# Editing a minibinder against FlaF, side chain by side chain

A methionine lies exposed on a helix of the flagellar protein FlaF from Breoghania. Leucines and valines extend the nonpolar surface around it, and charged residues line the edges. This patch is the target site for a 67-residue helical minibinder. All structures and outcomes here come from a structural model, so they are plausible predictions that no measurement has confirmed.

Target sequence: MYNQATAAYQKMSQTGVNPRDLEATLLMKAAGKLQNVVDHWDEVSRSELSEQLTYNRRLWTFLLAAVSEADNPLPEAIKLNITNLGVFIMNRTLEVMYKPDPQRLLSLISINRNIAEGLRGRG

Starting binder: ESPTALFRRALSRALRILEASRSESPERRARIIRRVARAVLRLFDVFYGGLSEEEKIRIVEDVLREL

The predicted pose of the binder on its target:
């Protein structure tokens, strides 16, 4: 299985990068990729849409796996939020894959950006 | 019963269990959050993993039972 997010995370951990900053950076990157799909909706193929949705889904799979570990140091409120939003991300990703709709992407983008801000600061 | 409907019921139960955890002790709440996160992760893997519809149903029913 290709999991570029996991490989990037491990590489950055070896260089001393803060894991929360890495997660926030990846969430913003995924949001930017989805925003580009929205901005170019009439030009994007179904395959390109699926690729960016899969990137975001794999990132959220990684986040859920991380919060499921007993030694994860994130605050419980953040873990609860990530778990709740993971359910929403999963449902919305299925809906967009089944019936493409740029309006449904906007919520995925907003969630990623909001979680990234929370991971980097008190916000 | 469709796999999509069963899947949505599992997600709804997961959300209800998370909400109920707010009234538990911090230690119990942490365990509940981890258990629900693992269940949601299993549902991700099942739905996106290319399994047959029958196998998806069996696994989601198992998740519902474990929740």

Each round edits the template, meaning the best design so far, and is judged against it.

## Round 1: I33D

Binder Ile33, on helix 2, rests against target Lys79 and Leu80. Can aspartate take its place beside the lysine?

The edit is predicted to weaken binding greatly, and no reliable bound arrangement emerges. Burying a charge and losing nonpolar contact probably cost more than the lysine can repay.

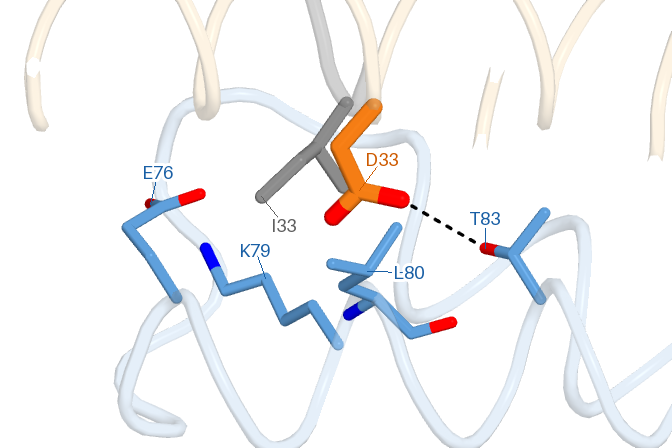
I33D near target Lys79 and Leu80, with the old side chain gray, the new one orange and target residues blue. Dashes in these pictures mark polar contacts in a single prediction; the description keeps to bonds found in a majority of the models.

## Round 2: V40E

Further along helix 2, binder Val40 touches target Leu64 and Val87. What happens with glutamate here?

Predicted binding weakens sharply, leaving the binder's placement uncertain. These hydrocarbon neighbours likely offer a carboxylate nothing to replace the water it must shed.

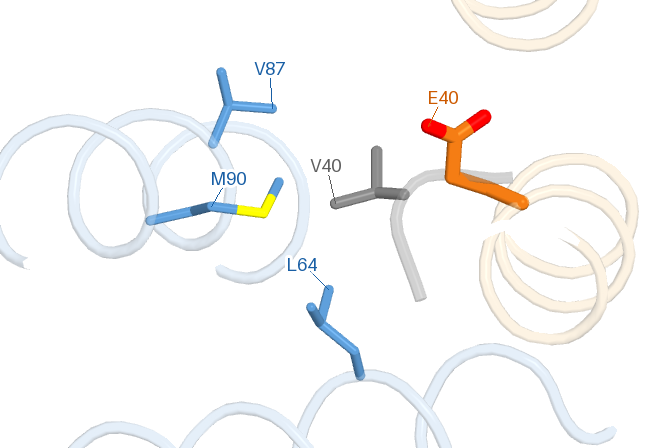
V40E laid onto the template's pose, beside target Leu64, Val87 and Met90.

## Round 3: L15E, V40W and F44W

Binder Leu15, on helix 1, meets target Val87. On helix 2, Val40 meets target Leu64 and Val87, and Phe44 meets target Arg57, Leu64 and Met90. How do a glutamate and two tryptophans fare?

Together they are predicted to weaken binding severely, with no dependable complex to inspect. Crowding or a misplaced charge could be responsible, but no single edit can be blamed.

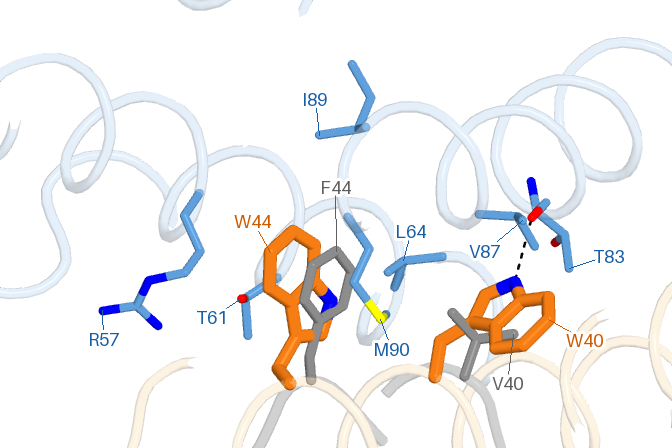
F44W and V40W among target Arg57, Leu64, Val87 and Met90.

## Round 4: L18D

Binder Leu18, on helix 1, lies against target Leu80, Thr83 and Asn84. Does aspartate suit this partly polar setting?

Binding is predicted to weaken greatly, and the model cannot place the binder with confidence. Leucine probably covers the carbon-rich parts of these neighbours, which a short, charged side chain does poorly.

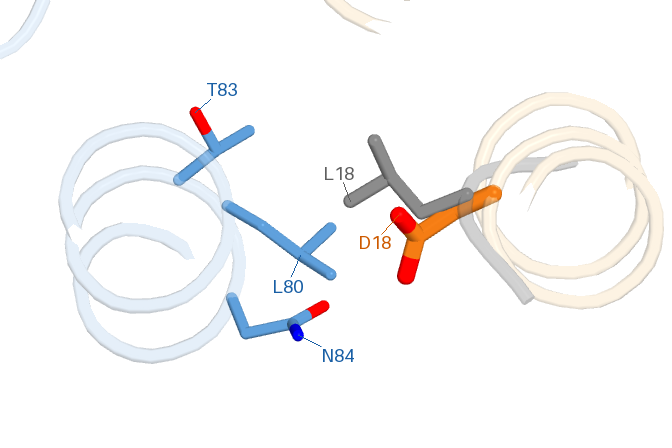
L18D laid onto the template's pose, beside target Leu80, Thr83 and Asn84.

## Round 5: F7L, R38H and Y48E

Binder Phe7, on helix 1, touches target Met90 and Leu94. Arg38, on helix 2, hydrogen-bonds to the backbone of target Ser68, and Tyr48, in a loop, leans on target Arg57 and Leu94. What comes of replacing all three?

The combination is predicted to strengthen binding and becomes the template. Leu7 keeps the same partners, His38 only grazes Ser68, and Glu48 forms salt bridges with target Arg57 and Arg58. Charge pairing is a possible explanation, but the edits arrive together and share the credit.

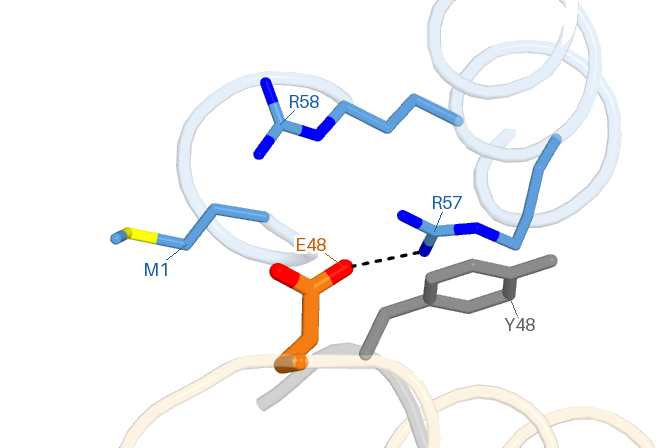
Y48E near target Arg57 and Arg58, with the old binder laid onto the new pose.

## Round 6: L41V

Binder Leu41, on helix 2, contacts target Thr61 and Ala65. What does the shorter valine do?

It strengthens predicted binding and is carried forward. Val41 sits against target Leu64 and Ala65, while binder Phe47 reaches target Met97 and binder Val40 leaves target Val87. The smaller side chain may let the helix settle more comfortably.

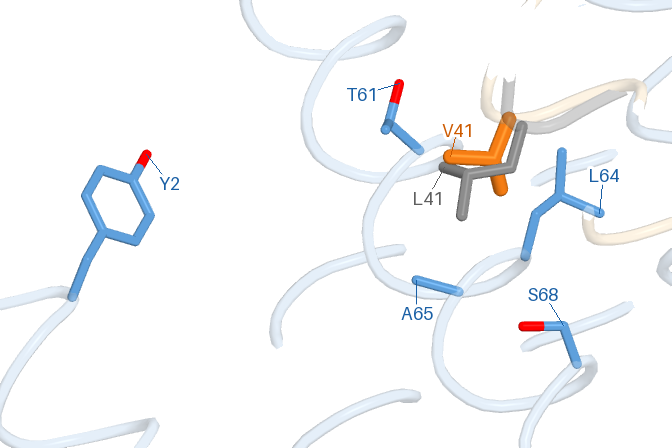
L41V beside target Thr61, Leu64 and Ala65.

## Round 7: F44D

The ring of binder Phe44 lies against target Arg57, Leu64 and Met90. Can aspartate stand in for it?

This edit is predicted to strengthen binding, so it joins the template. Asp44 forms a salt bridge with Arg57 and a hydrogen bond with target Thr61. Binder Arg8, Leu11 and Ala37 gain contact with target Leu94, Asn91 and Leu64 respectively, though some contacts with target methionines lapse. The acid probably works because polar partners lie within its reach.

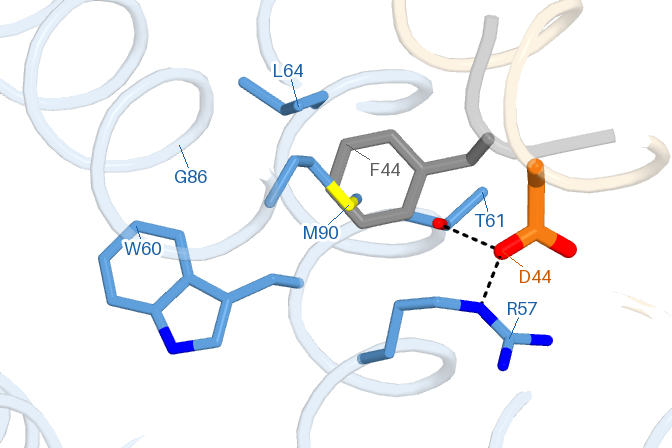
F44D among target Arg57, Thr61, Leu64 and Met90.

## Round 8: L18F

Binder Leu18 still touches target Leu80, Thr83 and Asn84. How does phenylalanine, nonpolar but larger, compare?

Predicted binding weakens by a wide margin. Phe18 keeps the same partners, while target Val87 trades binder Leu11 for Ala14. The contacts do not explain so large a loss, though the rigid ring may fit awkwardly.

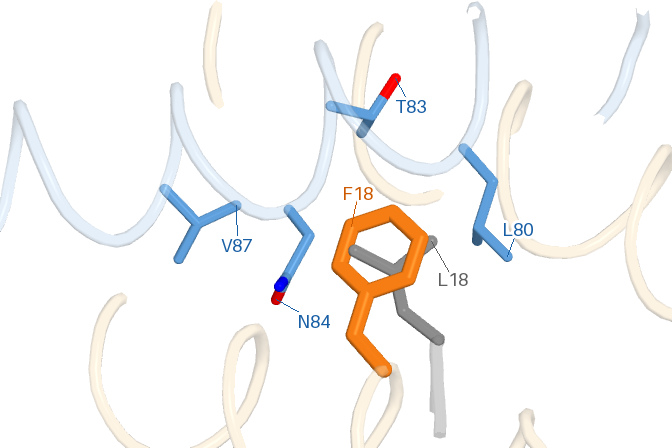
L18F beside target Leu80, Thr83, Asn84 and Val87.

## Round 9: I33K

Binder Ile33 contacts target Lys79 and Leu80, with target Glu76 nearby. Is there a place for lysine?

The swap is predicted to weaken binding. Lys33 lies along target Leu80 and Thr83, but binder Leu11, Leu18 and Val36 lose contact with target Val87, Leu80 and Thr83 respectively. With either charge disfavored, this position appears to need nonpolar packing.

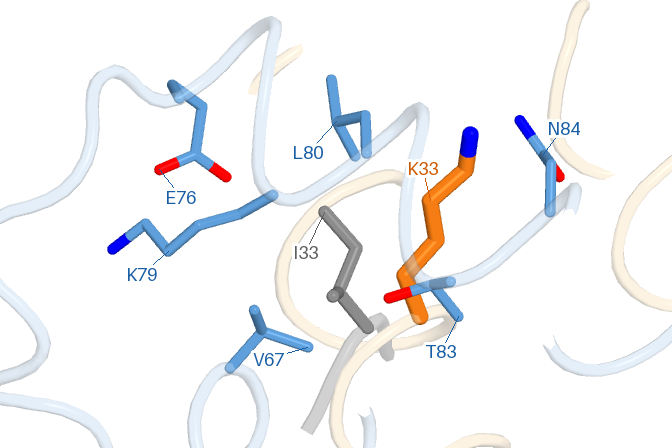
I33K among target Glu76, Lys79, Leu80 and Thr83.

## Round 10: A37G, D44Q and F47R

On binder helix 2, Ala37 touches target Leu64 and Ser68, Asp44 pairs with target Arg57 and Thr61, and Phe47 covers target Arg57, Met90, Thr93 and Leu94. What follows when all three change?

Binding is predicted to weaken greatly. Gly37 makes scant contact, Gln44 has neither the salt bridge nor the hydrogen bond, and Arg47 puts a positive charge near Arg57 while leaving Met90 and Thr93. Trading attraction for repulsion is a likely cause, although this round cannot separate the edits.

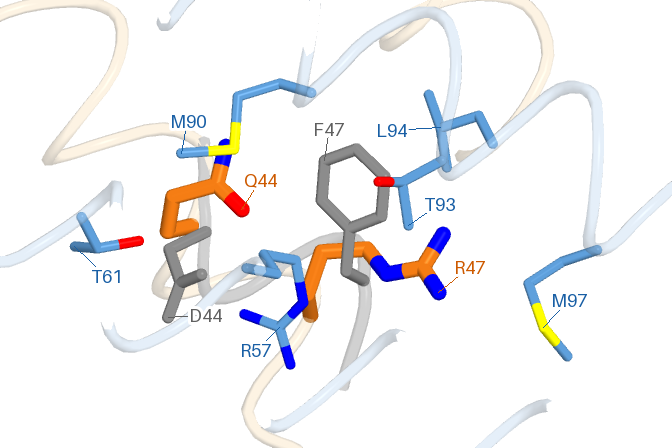
F47R and D44Q near target Arg57, Thr61, Met90 and Leu94.

## Round 11: A37G

Binder Ala37 sits against target Leu64 and Ser68. What does removing its methyl group do on its own?

Predicted binding is about unchanged, and the template keeps alanine. Gly37 merely brushes the target, while binder Ala14 picks up target Val87. The previous round's loss therefore probably involves D44Q, F47R or both.

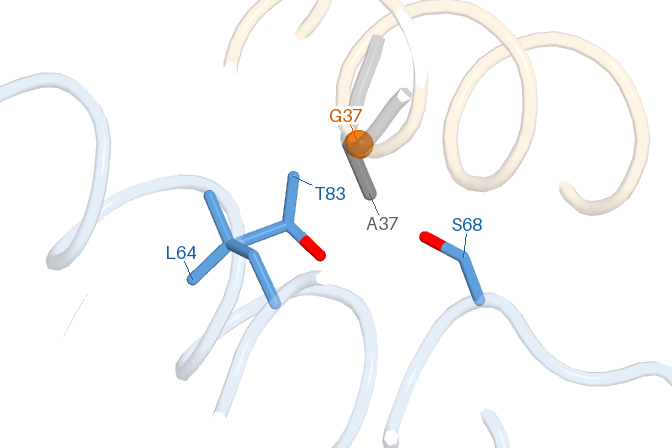
A37G beside target Leu64, Ser68 and Thr83.

## Round 12: L18Q

Binder Leu18 faces target Leu80, Thr83 and Asn84. Can glutamine, polar but uncharged, serve there?

The model predicts much weaker binding and finds no trustworthy placement. This suggests that polarity is unwelcome here even without a charge.

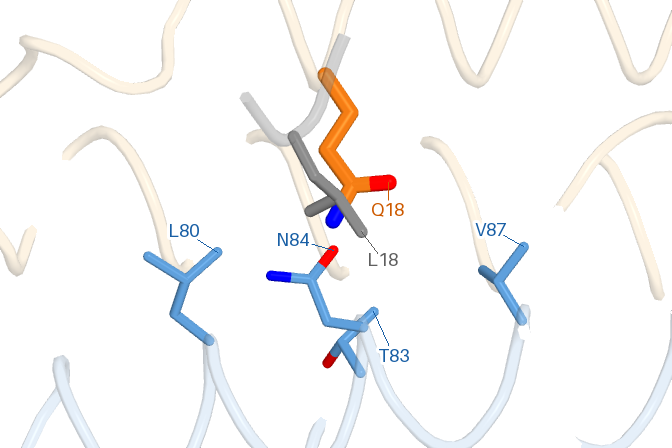
L18Q laid onto the template's pose, near target Leu80, Thr83 and Asn84.

## Round 13: V40W

In the current template, binder Val40 touches target Leu64 and Met90. How does tryptophan fare as a lone edit?

It is predicted to weaken binding. Trp40 spreads over target Trp60, Thr61, Leu64, Gly86, Val87 and Met90, and hydrogen-bonds to Thr61. Yet binder Val41 loses Thr61 and Leu64, and binder Ala37 loses target Ser68. The bulky ring seems to gain its contacts by displacing its neighbours.

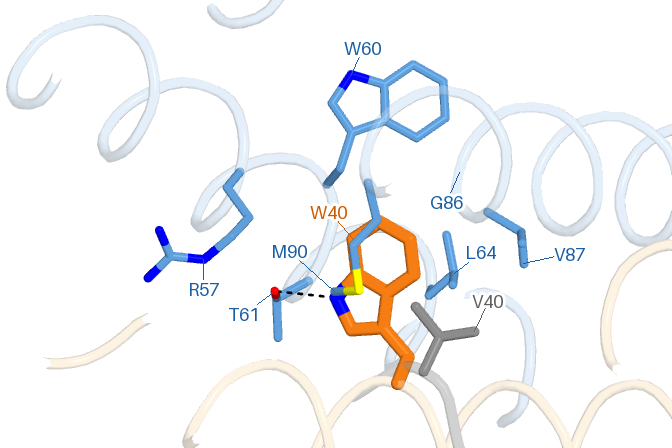
V40W among target Trp60, Thr61, Leu64, Val87 and Met90.

## Round 14: L18M

What if flexible methionine replaces binder Leu18 against target Leu80, Thr83 and Asn84?

Predicted binding holds roughly steady, and leucine stays. Met18 keeps Thr83 and Asn84 but not Leu80, and some other contacts shift. Methionine is probably tolerated because it is nonpolar and can bend to fit where a ring cannot.

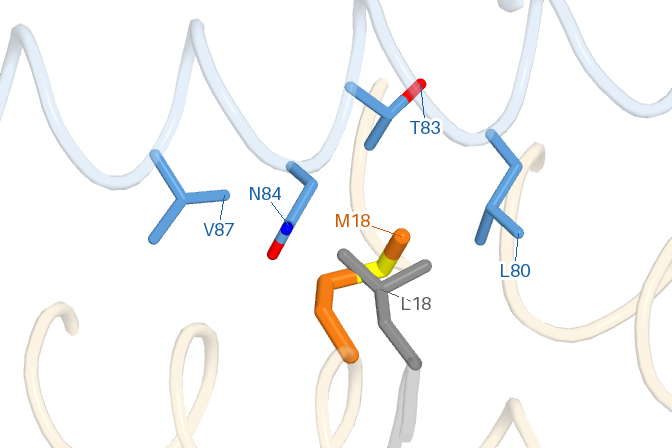
L18M beside target Leu80, Thr83 and Asn84.

## Round 15: L11F

Binder Leu11, on helix 1, contacts target Val87, Met90 and Asn91. What difference does an aromatic ring make?

Little change in binding is predicted, so the template stands. Phe11 has the same partners. Binder Ala14 gains contact with the target, while binder Arg8, Ala37 and Phe47 lose some. There appears to be room for the ring, but no net reward.

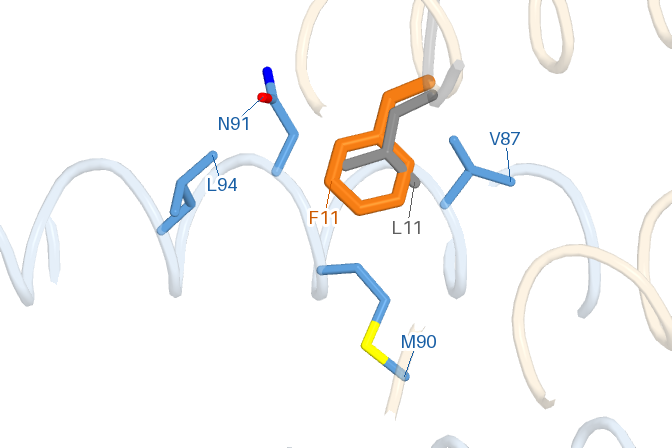
L11F near target Val87, Met90, Asn91 and Leu94.

## Round 16: V40L

Binder Val40 lies against target Leu64 and Met90. How does leucine, one carbon larger, perform?

The edit is predicted to strengthen binding and enters the template. Leu40 keeps those partners and adds target Val87, while binder Ala37 gains target Val67. Leucine likely fills this nonpolar hollow better than valine, without tryptophan's bulk or glutamate's charge.

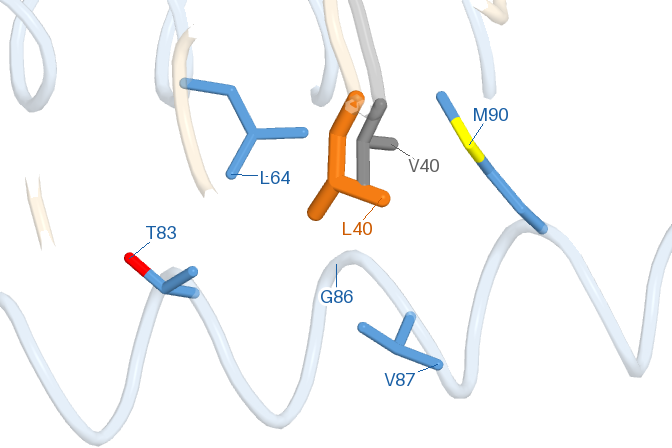
V40L among target Leu64, Val87 and Met90.

## Round 17: R22A

Binder Arg22, on helix 1, leans on target Leu80. What happens when it is trimmed to alanine?

Binding is predicted to stay much the same, and arginine is retained. Ala22 has no lasting contact with the target, which suggests that this peripheral position contributes little.

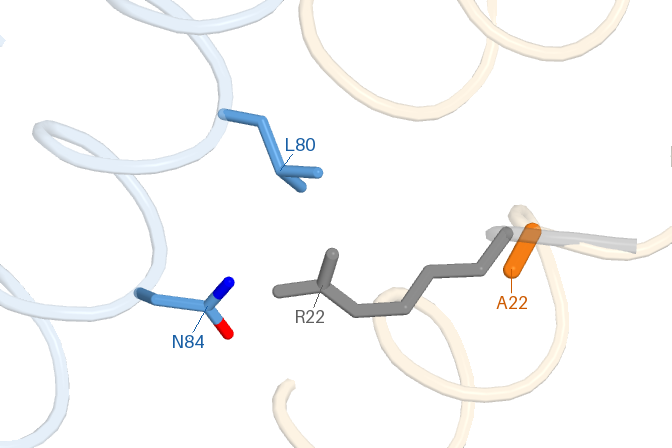
R22A near target Leu80 and Asn84.

## Round 18: E48R

Binder Glu48 forms salt bridges with target Arg57 and Arg58. What does reversing its charge do?

Predicted binding hardly moves, and the template keeps glutamate. Arg48 only skims Arg57. A loop residue can perhaps turn toward water and escape repulsion. The result also cautions against crediting round 5 to these salt bridges alone.

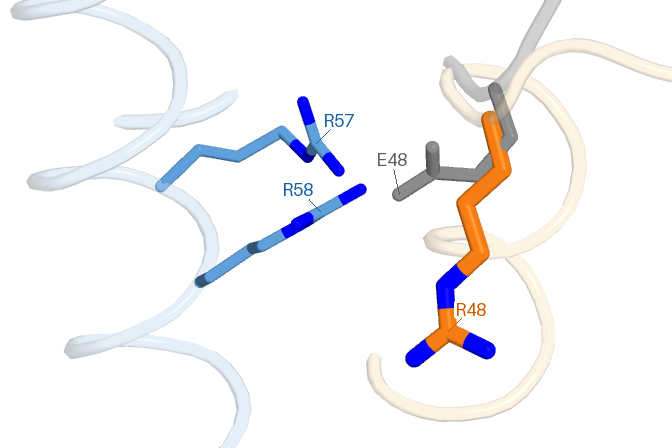
E48R beside target Arg57 and Arg58.

## Round 19: R29H

Binder Arg29, early in helix 2, lies against target Glu76 and forms a salt bridge with it. Can histidine substitute?

No appreciable change in binding is predicted, and the edit is not kept. His29 lacks the salt bridge and makes only glancing contact with target Leu80, which binder Arg22 no longer touches. The bridge probably adds little because water competes for charges at the rim.

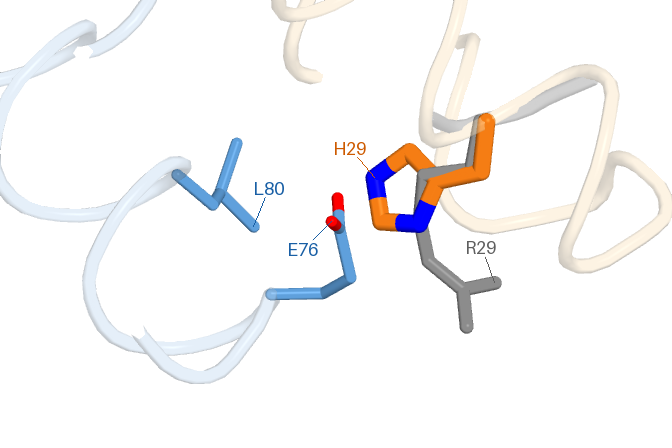
R29H near target Glu76 and Leu80.

## What FlaF wants from a binder

The best design is the template from round 16, carrying F7L, R38H, V40L, L41V, F44D and Y48E. It is predicted to bind far more strongly than the start, and its interface is modelled with confidence.

Final binder: ESPTALLRRALSRALRILEASRSESPERRARIIRRVAHALVRLDDVFEGGLSEEEKIRIVEDVLREL

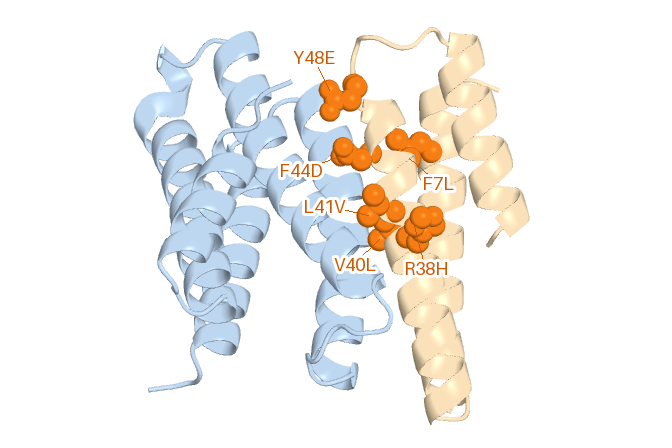
The final complex, with the target pale blue, the binder pale orange and side chains that differ from the start as orange spheres.

The predictions favor medium-sized nonpolar side chains at binder positions 18, 33 and 40, covering the target surface formed by Leu64, Leu80, Thr83, Val87 and Met90. Among the residues tried, that means leucine or methionine at 18, isoleucine at 33 and leucine at 40, with a compact valine at 41. Beside this core, they favor aspartate at binder position 44, paired with target Arg57 and Thr61.

Binder positions 11, 22, 29, 37 and 48 each tolerate the lone substitution tried there, so the outer salt bridges appear dispensable. The predictions disfavor charge at 18, 33 or 40, a polar amide at 18, and bulky rings at 18 or 40. More tentatively, they warn against removing the acid at 44 while placing a positive charge at 47, next to target Arg57.